# Reviewing nanobody designs against a Streptomyces anti-sigma factor antagonist

Target, the anti-sigma factor antagonist (possibly a single domain of it): MLSSPNEDRAVRISTRQERSALVLTVSGDLDIDSVAPLGLALTAAADDDSGPVVVDLSGVGFADSTTVNVLLQGHTALGDRLRLAAPSPFMRRLIDVIGLGSALPVLPTVDDAIDAVLPS

Starting nanobody, numbered sequentially like the target and not by an antibody scheme: QVQLQESGGGLVQAGGSLRLSCAASGRTFDLFGVGWFRQAPGKEREFVATVFLNVGLTVYADFVKGRFTLSRDNAKNMVYLQMNSLKPEDTAVYYCGALALGRGRPPLGLYDYWGQGTQVTVSS

All structures and outcomes here were computed, with each effect inferred by comparing predicted interfaces, and none was measured.

## Round 1: G102->T

G102, in the binder's CDR3, made a backbone hydrogen bond to target S65. With G102->T, predicted binding held steady, and the starting sequence remained the working design.

The threonine lost that bond and only grazed target I32 and T66, suggesting that the bond was dispensable in this setting.

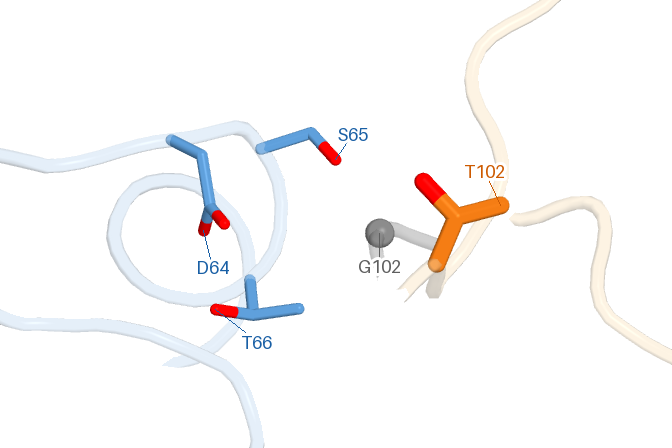
G102->T beside target D64, S65 and T66, with the old side chain gray, the new one orange and target residues blue. These views use one predicted model apiece and draw its polar contacts as dashes; a bond that most other predictions lack is treated as absent in the text.

## Round 2: F52->Y, R105->G, P107->L

In CDR2, F52 packed against target L72. In CDR3, R105 brushed target F62 and D64, while P107 had no steady partner. As a result of the three mutations, predicted affinity rose, and all were carried into the working design.

Y52 kept its contact with L72 and added a hydrogen bond to the backbone of target I98, which phenylalanine, lacking a hydroxyl, cannot make. L107 packed on target L94, G105 barely reached D64, and binder framework residue F47 gained contact with I98. The new bond and hydrophobic packing were both plausible contributors.

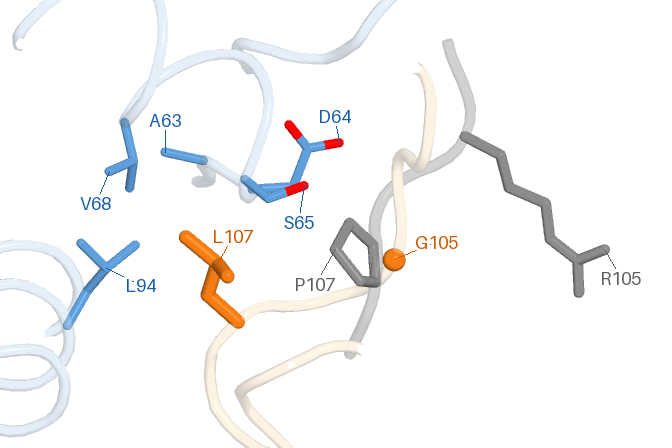
P107->L and R105->G near target D64, S65 and L94, with the old binder laid onto the new pose.

## Round 3: L110->V

CDR3 residue L110 lay against target I98. In the computational screen, L110->V was predicted to weaken binding, so leucine stayed.

Valine touched both L94 and I98 on the target, so the contacts alone did not explain the loss. Its shorter, beta-branched side chain may have fitted this hydrophobic surface less well.

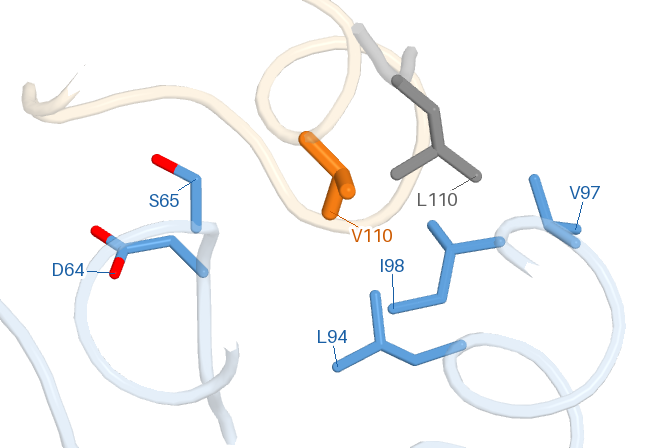
L110->V among target L94, V97 and I98.

## Round 4: L101->Q, G102->H, Y111->F

Within CDR3, L101 packed on target N69, G102 grazed target I32, and Y111 rested on target I98. This variant was predicted to be a worse binder than the working design and was dropped.

Q101 shifted to target T66, H102 found no steady contact, and F111 stayed on I98. The changes at 101 and 102 looked more disruptive, but none was tested separately.

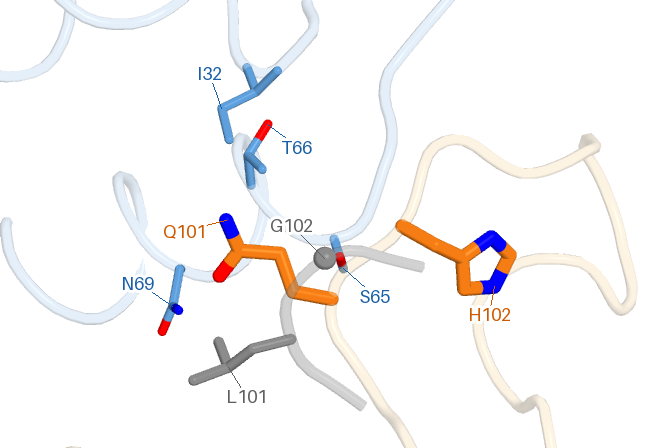
L101->Q and G102->H near target I32, T66 and N69, with the old binder laid onto the new pose.

## Round 5: L110->P

Binder L110, still against target I98, was changed to proline. The variant showed a large loss of predicted affinity and was discarded.

No pose could be modelled with confidence. Proline shortens the side chain, removes the backbone NH and restricts the backbone, any of which could have upset CDR3.

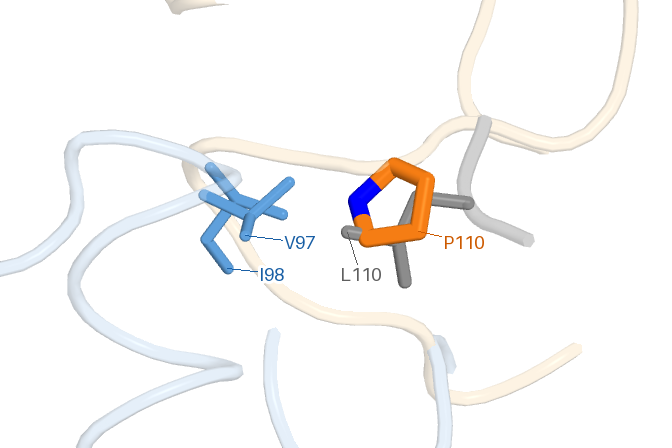
L110->P near target V97 and I98, with the variant laid onto the earlier design's pose.

## Round 6: F32->L

F32, in CDR1, packed against S65 and N69 on a target helix. Due to F32->L, the predicted interaction was reinforced, and the mutation joined the working design.

L32 contacted target V68 and N69, while binder L99 came to rest on S65. The smaller, more flexible side chain probably reached the hydrophobic V68 more easily and left room for CDR3.

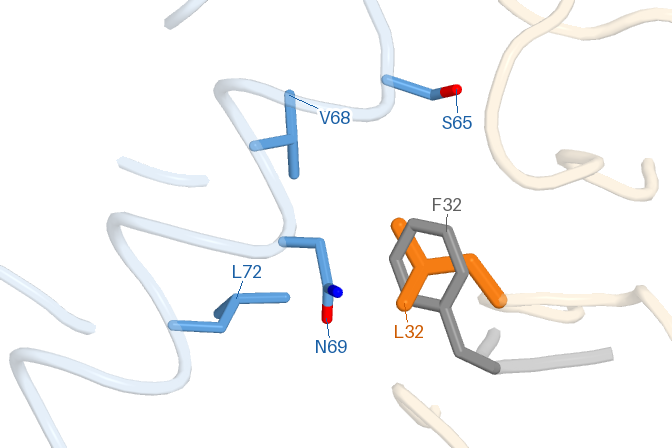
F32->L beside target S65, V68, N69 and L72.

## Round 7: L32->F, L101->T

Binder L32 sat on target V68 and N69, and binder L101 on target T66 and N69. With this pair, predicted binding deteriorated, and both leucines were retained.

F32 returned to target S65 and N69, and binder L99 lost its contact with S65, undoing the changes of round 6. T101 barely reached N69. The reversion could explain the loss, leaving the threonine's share uncertain.

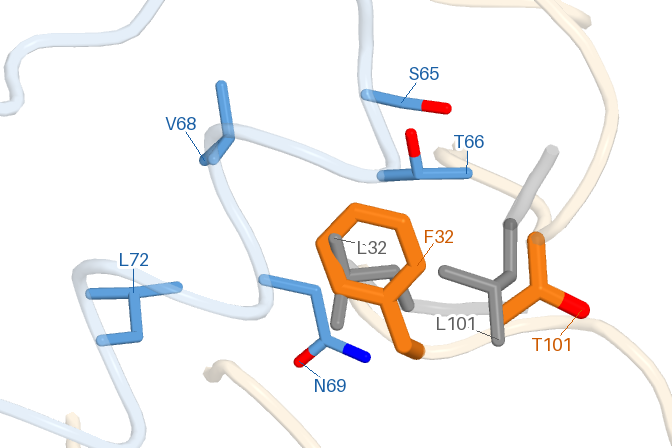
L32->F and L101->T along target S65, T66, V68 and N69.

## Round 8: L57->I, G102->A

CDR2 residue L57 lightly touched target L72, H75 and A103, while binder G102 was hydrogen-bonded through its backbone to target S65. The two mutations cost predicted affinity and were not kept.

I57 made similarly faint contacts, adding target T76, and A102 preserved the backbone bond. The contacts offered no clear explanation.

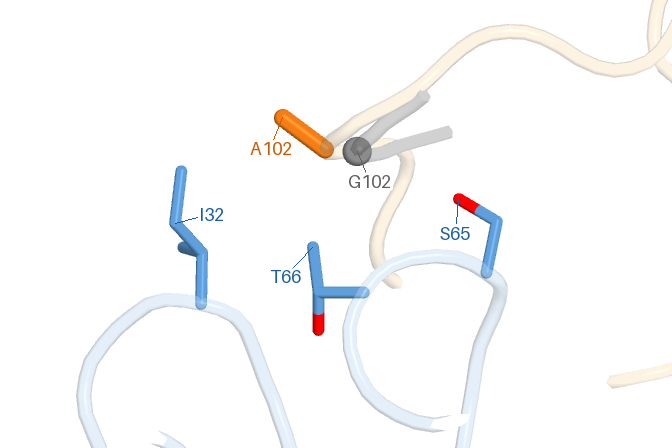
G102->A near target I32, S65 and T66.

## Round 9: L110->V

Binder L110 now packed on target L94. In this newer background, L110->V was again predicted to weaken binding and was set aside.

V110 only skimmed target V97, and a new contact between binder P106 and target F62 did not compensate. Together with round 3, this suggested that leucine's shape mattered beyond its hydrophobicity.

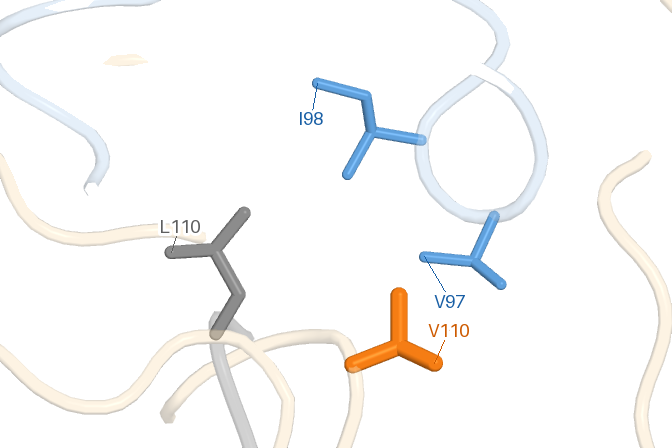
L110->V near target V97 and I98, with the old binder laid onto the new pose.

## Round 10: L32->T, V55->T

Binder L32 contacted target V68 and N69, and V55 in CDR2 contacted target L72 and Q73. The double threonine variant was predicted to be a far worse binder than the working design and was rejected.

The model gave no reliable pose. Both mutations put hydroxyls where nonpolar side chains had covered the helix, a likely penalty that could not be assigned to either alone.

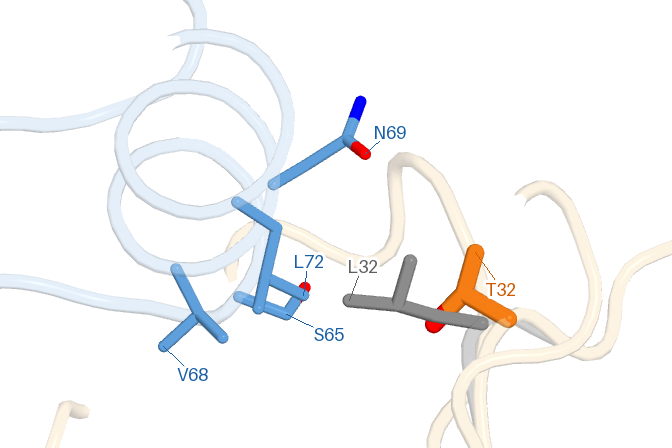
L32->T near target V68, N69 and L72, with the variant laid onto the earlier design's pose.

## Round 11: G102->R, L107->D

Binder G102 made its backbone bond to target S65, and binder L107 packed on target R93 and L94. Predicted affinity fell for this variant, leaving the working design unchanged.

R102 kept the backbone bond, but D107 had no steady contact and formed no salt bridge with R93. Replacing hydrophobic packing with a charge was the likelier cause.

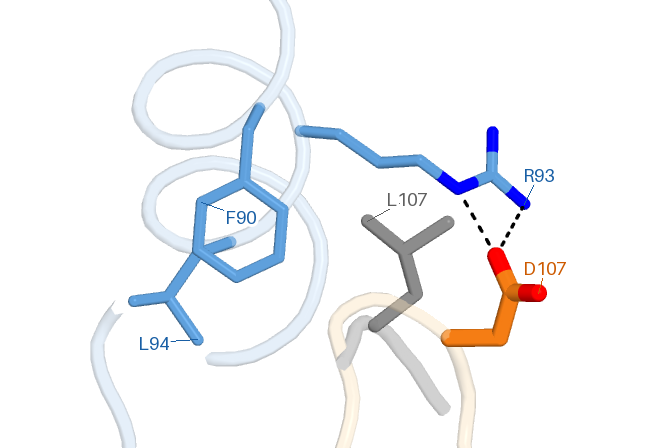
L107->D beside target F90, R93 and L94.

## Round 12: R103->H, L110->S

R103 in CDR3 barely reached target D64, while binder L110 packed on target L94. These mutations undermined the predicted interaction, and neither was adopted.

H103 grazed target S65, and S110 grazed target V97. A small polar serine probably could not replace leucine against L94, in line with the earlier losses at 110.

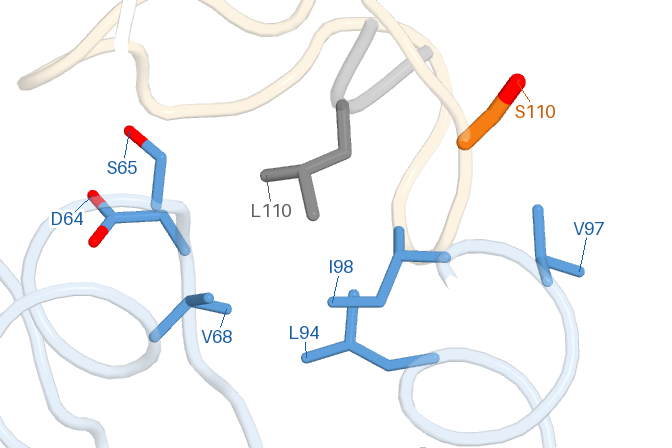
L110->S near target L94, V97 and I98.

## Round 13: R103->I, Y111->N

Binder R103 lay at the edge of target D64, and binder Y111 packed on target I98. Modelled binding deteriorated versus the working design, which was kept.

I103 touched target D64 and S65 only lightly, and N111 had no stable partner. Removing the aromatic ring from a hydrophobic surface seemed the more costly change.

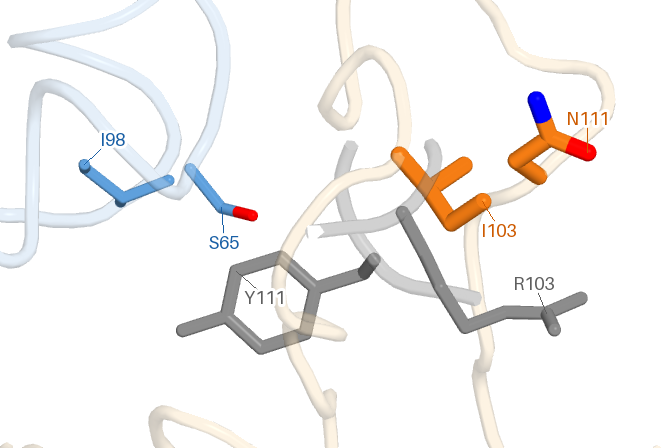
R103->I and Y111->N near target S65 and I98.

## Round 14: L101->Y, L107->P, L110->V

In CDR3, L101 covered target T66 and N69, L107 covered target R93 and L94, and L110 also met L94. Predicted affinity was lost as a result of these mutations, and none was carried forward.

Y101 kept both partners, but P107 lost steady contact and V110 moved to target V97. Neither now packed on L94, a plausible cause, and V110 had already been unfavorable alone.

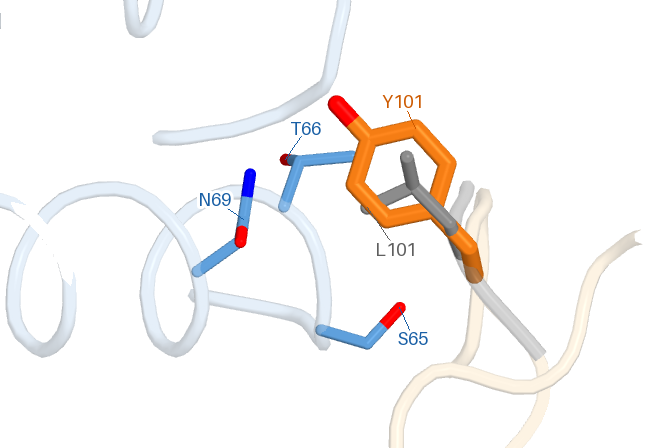
L101->Y beside target S65, T66 and N69.

## Round 15: Y52->F, L101->H, L110->F

Binder Y52 packed on target L72 and bonded to the I98 backbone. Binder L101 lay on target T66 and N69, and binder L110 on target L94. The combination was predicted to weaken binding greatly and was discarded.

F52 lost the hydrogen bond, and H101 packed only on N69. F110 spread across target F90, R93, L94 and V97, yet this broader contact did not rescue the variant. The missing bond was one suspect, though the added bulk might also have hurt.

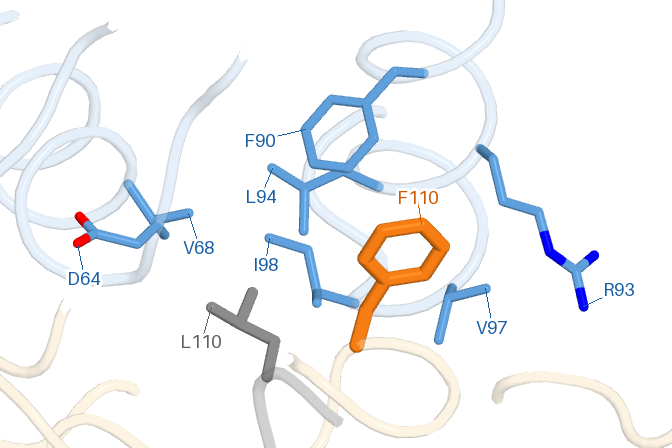
L110->F among target F90, R93, L94 and V97.

## Round 16: Y52->F, R103->F

Binder Y52 engaged target L72 and the I98 backbone, while binder R103 barely met target D64. This variant was modelled as a poorer binder than the working design and was dropped.

F52 retained L72 without the hydrogen bond, and F103 only brushed target S65. With little changing in the contacts at 103, the lost hydroxyl was the likelier explanation.

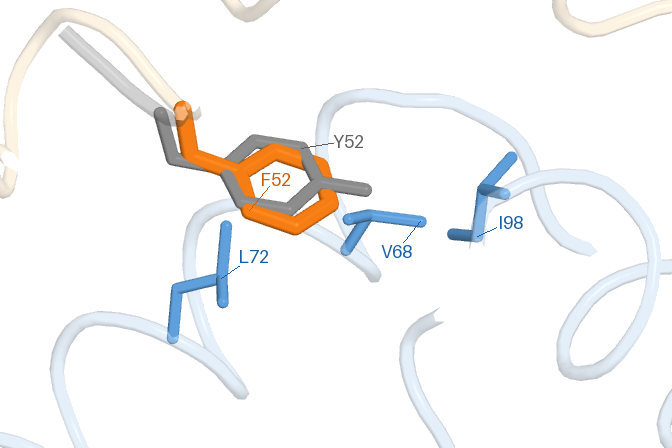
Y52->F near target V68, L72 and I98.

## Round 17: R103->S, Y111->F

Binder R103 had only its faint contact with target D64, and binder Y111 rested on target I98. The variant gained predicted affinity and became the working design.

S103 formed a backbone hydrogen bond to target S65, and F111 packed on target V97. Binder L57 settled against target H75 and A103, although binder L32 left target V68. A small residue at 103 may have let the loop approach more closely. Neither mutation could be credited alone, and F111 had also appeared in the weaker variant of round 4.

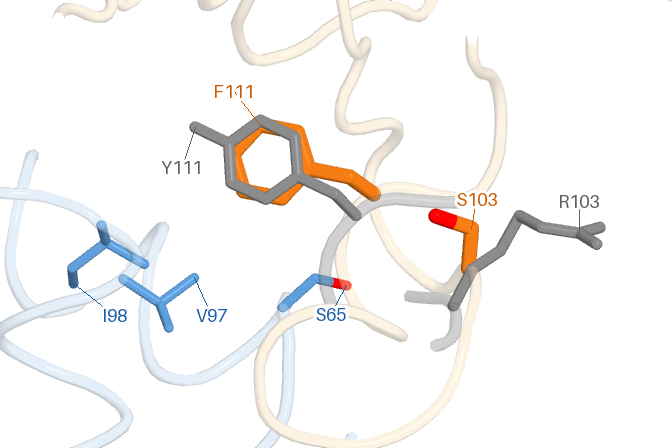
R103->S and Y111->F near target S65, V97 and I98.

## Round 18: Y52->F

Binder Y52 now packed on target L72 and I98 while keeping its bond to the I98 backbone. Due to Y52->F, the predicted interaction was severely undermined, so tyrosine stayed.

F52 held only L72. Binder L57 lost target H75, and binder L107 lost target F90 and L94, while binder V55 gained target Q73. This mutation isolated the hydroxyl, and the widespread changes suggested that its bond helped position the whole nanobody.

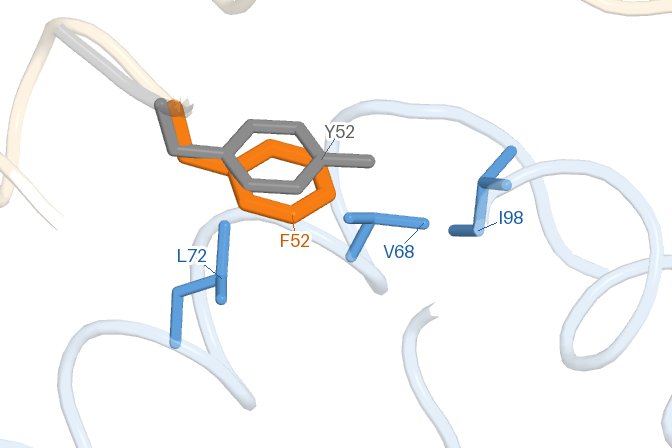
Y52->F beside target V68, L72 and I98.

## The final design

The best design came from round 17 and carried F32->L, F52->Y, R103->S, R105->G, P107->L and Y111->F. It was predicted to bind far better than the start, with a confidently modelled interface.

Final sequence: QVQLQESGGGLVQAGGSLRLSCAASGRTFDLLGVGWFRQAPGKEREFVATVYLNVGLTVYADFVKGRFTLSRDNAKNMVYLQMNSLKPEDTAVYYCGALALGSGGPLLGLFDYWGQGTQVTVSS

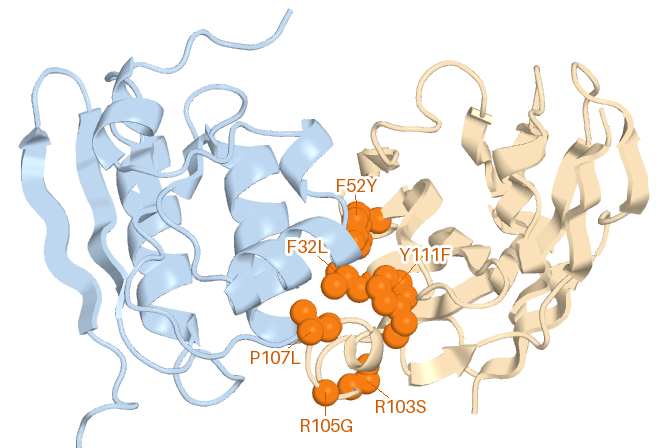
The final complex, with the target pale blue, the binder pale orange and side chains that differ from the start shown as orange spheres.

## What this target wants from a binder

The predictions most clearly favored tyrosine at binder 52, packing on target L72 and I98 and bonding to the I98 backbone. They also preferred leucine to phenylalanine at binder 32, which ended against target N69 and L72. Nonpolar V55, L57 and L101 of the binder covered more of that helix.

The target patch of F90, L94 and V97 favored hydrophobic CDR3 side chains: leucine at 107 and 110, and an aromatic ring at 111, supported by P106 and L108. Binder G102 and S103 met target S65 through backbone bonds, although 102 tolerated threonine early on. Binder F37 on target V97, Y60's backbone bond to target S102 and E44's salt bridge with target R93 were modelled but never varied.

The predictions argued against removing the hydroxyl at 52, or putting valine or proline at 110. Polar replacements at 32, 55, 101, 107, 110 and 111 also appeared only in variants predicted to be weaker, though always alongside other mutations.